# Changes to a nanobody designed against a bacterial mRNA interferase

Target, a bacterial mRNA interferase: MVKEFEVYLVNLDPTVGLEIKKTRPCVVLSSAEMNSVLGTVIIAPMTTTLRGYPSRLEIRFQSKFCEICLDQIRAVDESRLSKNSLGRLKQEDIDEVKDTMVEMFKL

Starting nanobody, numbered sequentially along its chain: QLQLVESGGGLVQAGGSLRLSCTASGSTSQMGWFRQGPGKEREFVAVISVASGKIYYVDSVKGRFTISRDNAKNTLYLQMNSLKSEDTAVYYCAADRPDDFLGRYWGKGTRVTVSS

Predicted structure:
């Protein structure tokens, strides 16, 4: 079962243009309940290249500075995800993801 | 293919100082220091982002250690002051390449021994 706010390796290819590509860590944003029913998951890619965009949340994960790229949220088939989670975001980071999404979508 | 060459380890009395260096052979997105004490797991010490200059330290070294980087020389430094016996470890340079989230490269390590 794919759970919200867990990080998986995800194969993002194929992509075009400025879409974030390759296999990389991505945080799951969709709920476990939704994921189990739909067979797709909504994810945000992570990068170690820090740009500082308002839609990109800087965190530390596994001893690295990273950005969660909320500007590139996408739905992917669950088969694109690795079998095992790399771990869950800290609660402080989860709260910031939620707050950023609320602002991004003018909710 | 990224090579990391460390130097600066040695024997020092408690309260003393050492400066470690690490030169990288190519581009990096961030660089850091880890250490492994006798009978212990390798632990995080400090990291610096190449692009942003952001720095993070493990709590046990805050105020005593300073990480820095010379961009022109592609060289990472760790200034270690007020050394304690618990700082005795092999210190490893680590680096990540741009656009390679999965890859982390390691140096061979440099030994630091703090005598009381």
């Amino acid at each position: 079962m794919v759970k919200e706010f867990e990080v998986y390796l995800v194969n993002l290819d194929p992509t075009v243009g400025l879409e974030i590509k390759k296999t990389r860590p991505c945080v799951v944003l969709s709920s476990a309940e939704m994921n189990s029913v739909l067979g797709t998951v909504i994810i945000a890619p992570m990068t170690t290249t820090l740009r500082g965009y308002p839609s990109r949340l800087e965190i530390r994960f596994q001893s690295k500075f990273c950005e969660i790229c909320l500007d590139q949220i996408r739905a992917v088939d669950e088969s694109r995800l690795s079998k095992n989670s790399l771990g869950r975001l800290k609660q402080e980071d989860i709260d910031e993801v939620k707050d950023t999404m609320v602002e991004m979508f003018k909710l | 293919q990224l090579q990391l060459v460390e130097s600066g380890g040695g024997l020092v009395q408690a309260g003393g100082s050492l400066r470690l260096s690490c030169t990288a052979s190519g581009s990096t997105s961030q660089m850091g220091w880890f250490r492994q004490g006798p009978g212990k797991e390798r632990e995080f010490v400090a990291v610096i982002s190449v692009a942003s200059g952001k720095i993070y330290y493990v709590d046990s070294v805050k105020g005593r250690f300073t990480i820095s980087r010379d961009n022109a020389k592609n060289t990472l430094y760790l200034q270690m002051n007020s050394l304690k016996s618990e700082d005795t470890a092999v210190y490893y340079c680590a680096a990540d390449r741009p656009d390679d989230f999965l890859g982390r490269y390691w140096g061979k390590g440099t030994r630091v021994t703090v005598s009381s």

All structures and binding effects here were predicted rather than measured, and may be mistaken.

## Candidate 1: Q30→N

Binder Q30 lay against target K64 and F65 and hydrogen-bonded to the F65 backbone. Shortening it was computed to be strongly favorable, and this candidate became the parent sequence.

N30 kept the same contacts, while binder S49, A51 and S52 now reached target F65, L50 and E58, respectively. Binder D99 lost its backbone hydrogen bond to target K22, and binder R104 its packing against target K64. The shorter amide probably let the neighboring loop settle closer.

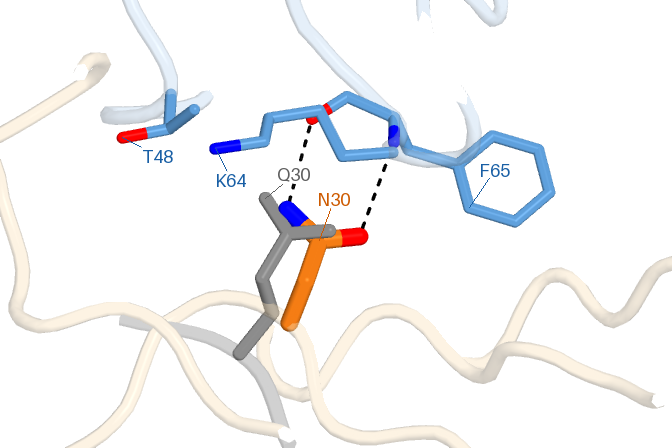
Q30→N beside target T48, K64 and F65, with the old side chain gray, the new one orange and target residues blue. Dashes in these pictures mark polar contacts in a single prediction; the text counts only contacts that most of the models share.

## Candidate 2: S29→Y + S52→F + D100→N

Binder S29 rested on target T48, which binder D100 only grazed, and binder S52 hydrogen-bonded to target E58. The candidate ranked far lower than the parent sequence and was dropped.

No reliable pose emerged. Phenylalanine cannot replace the serine's hydrogen bond, and two new rings may have crowded the interface, but the causes could not be separated.

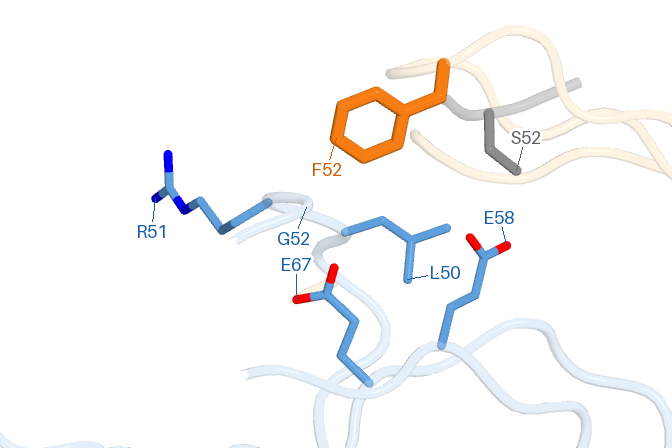
S52→F with target L50, R51 and E58.

## Candidate 3: I55→L + Y56→I + F101→I

Binder I55 brushed target F65, while binder Y56 lay against target F65 and R60, hydrogen-bonding to the latter. Binder F101 nestled among target P25, M46, T47, T48, K64 and C66, its backbone bonded to K64. The predicted effect was strongly negative, and the parent sequence stood.

The complex could not be modelled with confidence. Removing two well-packed aromatic rings at once was a plausible cause.

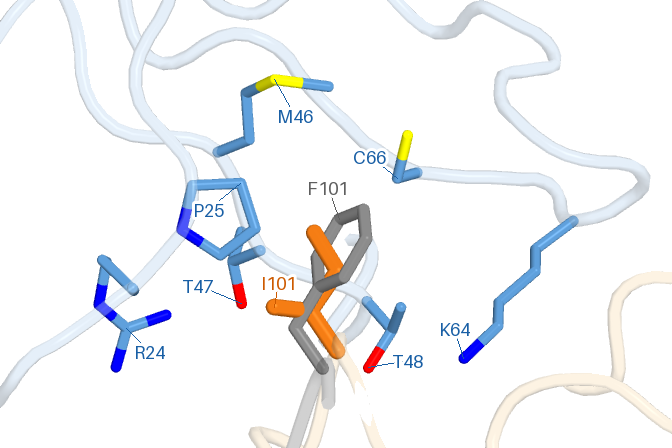
F101→I amid target P25, M46, T48, K64 and C66.

## Candidate 4: N30→Q + S52→A + I55→T

Binder N30 contacted target K64 and F65, binder S52 bonded to target E58, and binder I55 skimmed target F65. The combination was computed to be highly unfavorable and was discarded.

Its placement was uncertain. It reversed the beneficial shortening at position 30 and removed the hydroxyl that reached E58, and either could have contributed.

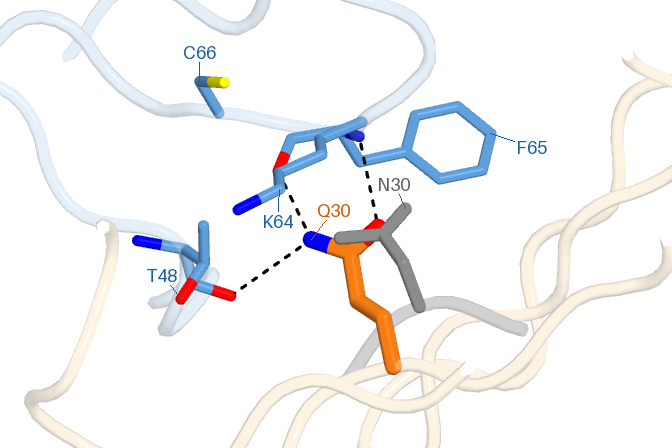
N30→Q near target T48, K64, F65 and C66.

## Candidate 5: N30→M

Binder N30 sat against target K64 and F65, hydrogen-bonded to the F65 backbone. With methionine the design ranked far lower, so asparagine stayed.

No dependable arrangement was found. Methionine is longer and cannot donate that hydrogen bond. Together with the glutamine result, this suggested a need for both a short reach and a polar tip.

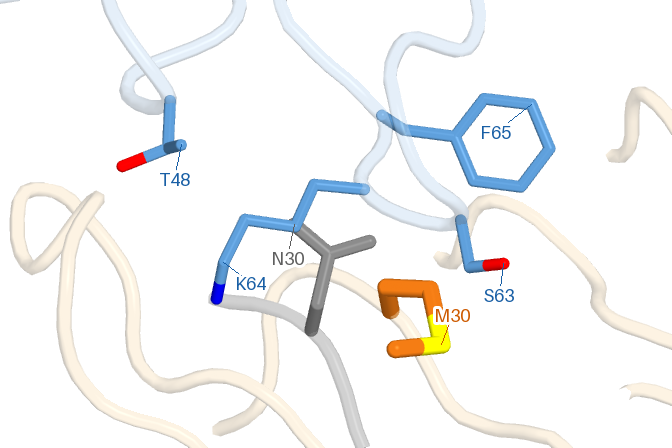
N30→M beside target S63, K64 and F65.

## Candidate 6: F101→P

Binder F101 covered the target patch around P25, M46 and C66 and made a backbone hydrogen bond to target K64. The modelled interface deteriorated, and the change was not kept.

Proline packed only against target R24. Binder D99 regained its backbone bond to target K22, but binder L102 lost its packing with target P25. The new contacts apparently did not repay the loss of the ring and the K64 bond.

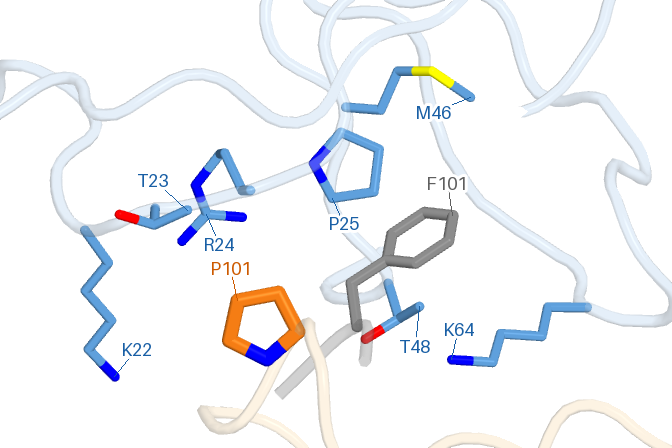
F101→P with target K22, R24, P25 and K64.

## Candidate 7: S52→Y + Y56→H + R104→N

Binder S52 bonded to target E58, and binder Y56 engaged target R60 and F65. Binder R104 bonded to the target S63 backbone, close to the like charge of target K64. The predicted effect was negative, leaving the parent sequence in place.

Y52 exchanged E58 for packing and a hydrogen bond at target L50, which binder A51 no longer packed against. H56 kept tyrosine's partners, and N104 hydrogen-bonded to K64. These reasonable contacts did not explain the decline.

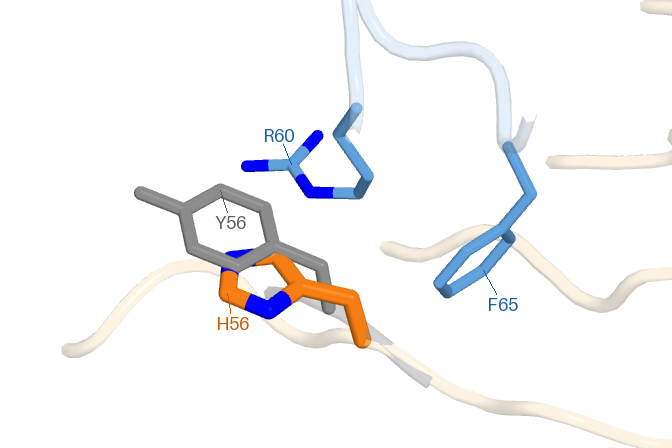
Y56→H against target R60 and F65.

## Candidate 8: S49→H + D100→E + L102→G

Binder S49 touched target F65, binder D100 grazed target T48, and binder L102 lay on target L9 and P25. This candidate ranked higher and became the parent sequence.

H49 spanned target L50 and F65 and hydrogen-bonded to the T48 backbone, while E100 and G102 made little contact. Binder K54 gained packing against target L50, and binder G103 and R104 formed hydrogen bonds with target K64 and Q62, respectively. Binder A51, S52 and D99 lost links to target L50, E58 and R24. Histidine's reach and glycine's flexibility may both have helped, though neither was tested alone.

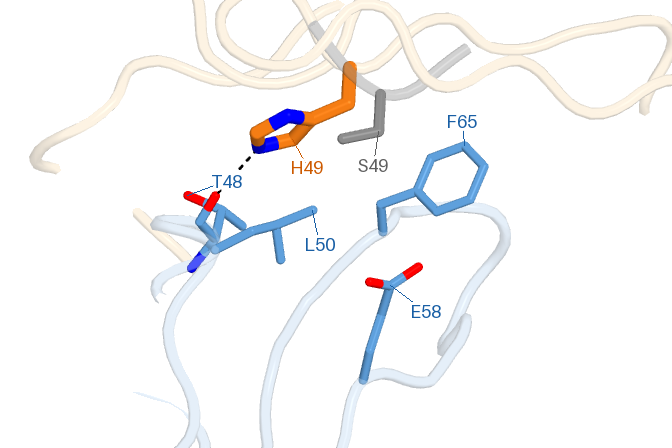
S49→H among target T48, L50, E58 and F65.

## Candidate 9: F101→P

Binder F101 still occupied the patch around target P25 and M46, but now lacked its backbone bond to target K64. Proline was computed to be favorable and was carried forward.

P101 again met target R24, and binder D99 traded its salt bridge with target K22 for a backbone hydrogen bond. The new contacts resembled those of candidate 6, so the reversal probably arose from context: there was no K64 bond to lose, and the adjacent glycine may have accommodated proline's rigid backbone.

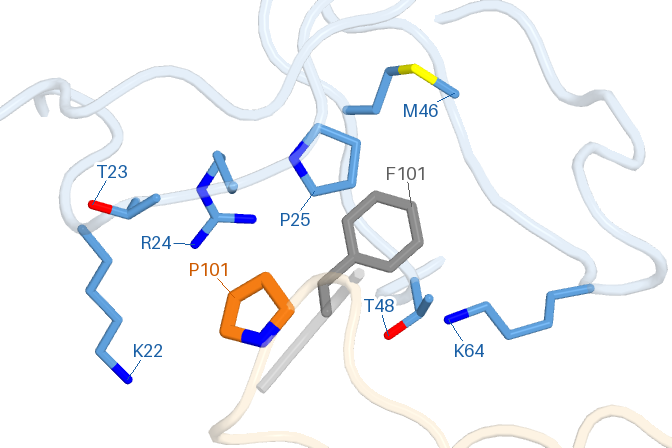
F101→P near target K22, R24, P25 and M46.

## Candidate 10: K54→P

Binder K54 stretched along target L50, E58 and F65, forming a salt bridge with E58. The predicted effect was severely negative, and lysine was retained.

The nanobody could not be placed reliably. Proline offers neither the charge nor the long aliphatic stem, and it may also have distorted the backbone.

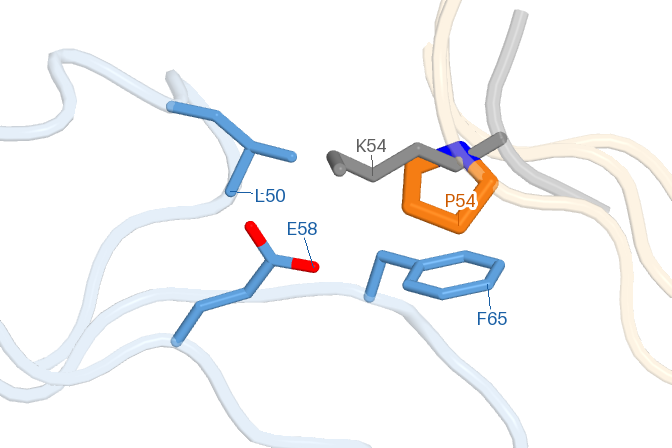
K54→P with target L50, E58 and F65, the variant overlaid on the earlier design's pose.

## Candidate 11: S29→K

Binder S29 hydrogen-bonded to target T48. The lysine candidate ranked far lower and was set aside.

The nanobody adopted a different pose, with K29 forming salt bridges to the target's D99 and E103. A long cation may have fitted poorly beside T48, and attractive charge pairs elsewhere apparently did not compensate for leaving the earlier pose.

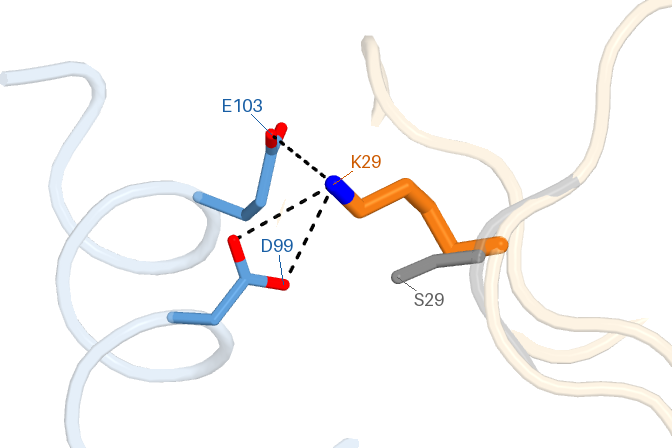
S29→K with target D99 and E103, the old binder overlaid on the new pose.

## Candidate 12: S29→H + I55→T + G103→Y

Binder S29 bonded to target T48, binder I55 scarcely reached target F65, and the backbone of binder G103 bonded to target K64. The modelled interface improved, and all three changes entered the parent sequence.

H29 packed against T48 and hydrogen-bonded to both its side chain and backbone. Y103 covered target S63 and K64 and bonded to the S63 backbone, while T55 remained peripheral. Binder V47 gained contact with K64. Binder D99 moved from target K22 to a salt bridge with target R24, binder P101 left R24, and binder R104 lost its bond to target Q62. The two polar rings were the likeliest contributors, although their shares were unresolved.

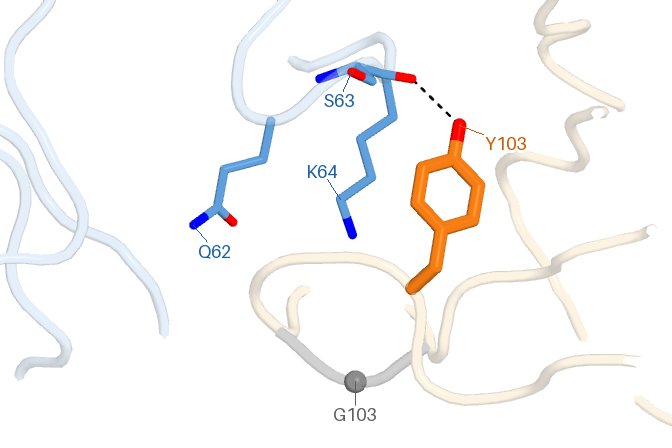
G103→Y with target Q62, S63 and K64, the old binder overlaid on the new pose.

## Candidate 13: E100→D

Binder E100 now hydrogen-bonded to target K64 through its own backbone. The predicted effect was about neutral, and glutamate stayed.

Aspartate made the same bond, as might be expected of a contact that did not use the side chain.

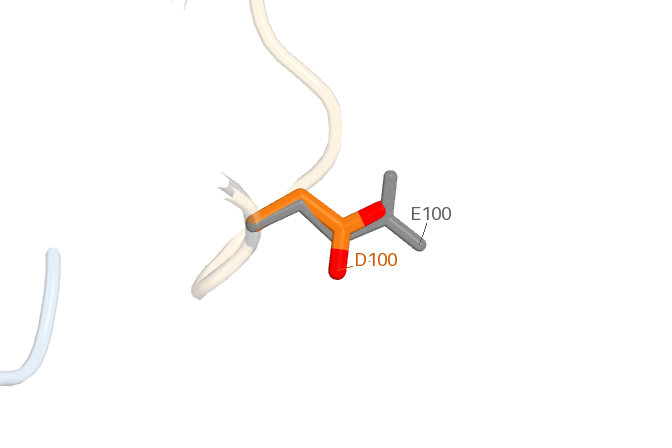
E100→D, with no target residue near enough to be drawn.

## Candidate 14: S52→R + T55→V + Y56→R

Binder S52 and T55 lightly touched target L50 and F65, respectively. Binder Y56 lay on target R60 and F65, hydrogen-bonded to R60. The set was computed to be unfavorable and was not adopted.

R52 gained packing and a hydrogen bond at L50, and V55 stayed marginal. R56 preserved the packing but replaced the hydrogen bond with a positive charge beside R60, a likely source of repulsion.

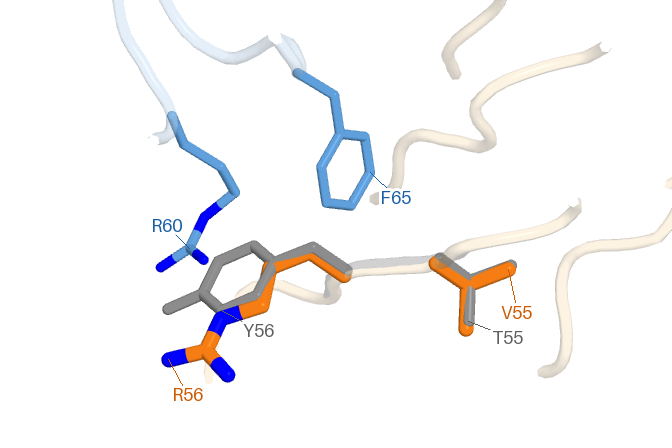
Y56→R + T55→V beside target R60 and F65.

## Candidate 15: V47→I + T55→K + Y56→R

Binder V47 contacted target K64 and F65, binder T55 grazed F65, and binder Y56 engaged target R60 and F65. The candidate ranked lower, so the parent sequence was kept.

I47 shifted from K64 to target S63, which binder F44 ceased to pack against, and K55 added little. R56 again faced R60. The recurrence strengthened the case for repulsion without isolating it.

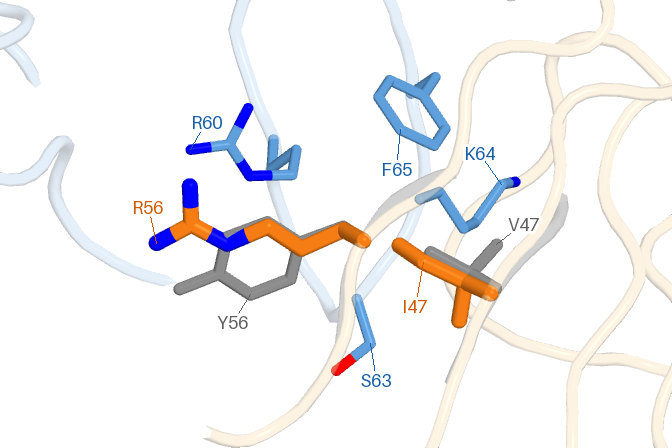
V47→I + Y56→R with target R60, S63, K64 and F65.

## Candidate 16: P101→M

Binder P101 by now rested against target L9, P25 and L86. With methionine the modelled interface deteriorated, and proline remained.

M101 kept P25 and L86, lost L9 and reached target M46 and F61. Packing alone did not account for the result, and the loop may have benefited from proline's rigidity.

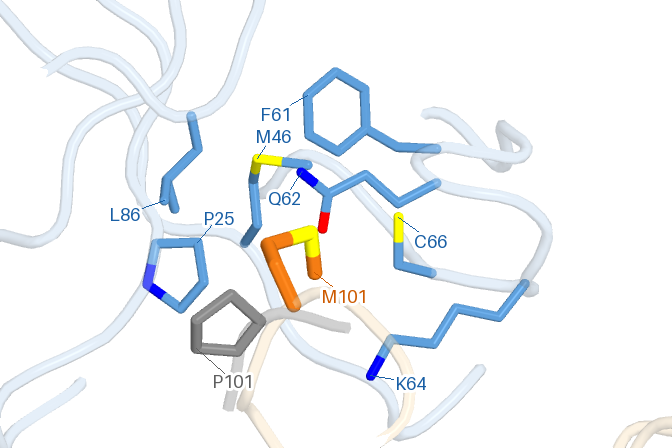
P101→M among target P25, M46, F61 and L86.

## The final design

Candidate 12 was the best overall and ranked far higher than the start, with a confidently predicted interface. It carried S29→H + Q30→N + S49→H + I55→T + D100→E + F101→P + L102→G + G103→Y.

Final sequence: QLQLVESGGGLVQAGGSLRLSCTASGSTHNMGWFRQGPGKEREFVAVIHVASGKTYYVDSVKGRFTISRDNAKNTLYLQMNSLKSEDTAVYYCAADRPDEPGYRYWGKGTRVTVSS

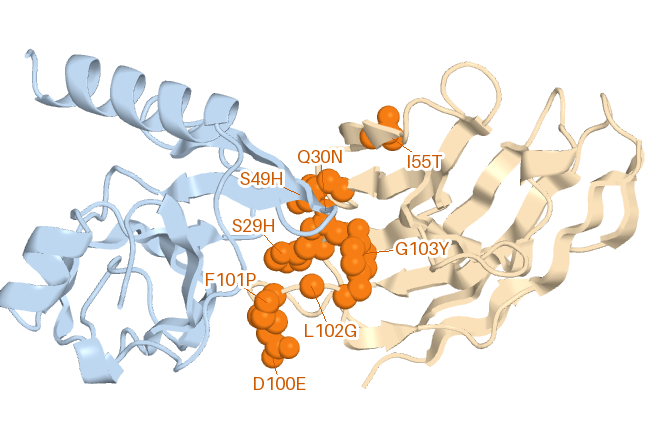
The whole final complex, with the target pale blue, the binder pale orange and side chains that differ from the start as orange spheres.

## What the target wants from a binder

The predictions favored side chains that combined packing with hydrogen bonds around target T48 and S63 to F65. A short amide at binder position 30 had the clearest support. Polar rings at 29, 49 and 103 bonded to the target backbone, though each arrived with other changes. Binder F34, F44 and V47 supplied nonpolar packing, and binder Y56 suited target R60 and F65.

Charges were complementary, with binder K54, D96 and D99 meeting target E58, K64 and R24, respectively. Proline at binder position 101 was favored only after the changes that included G102. Position 100 accepted either acid, and position 55 stayed peripheral.

The predictions argued against longer side chains at 30, lysine at 29, proline at 54 and methionine in place of P101. Less directly, they also argued against a positive charge at 56 and against removing both aromatic rings at 56 and 101 together.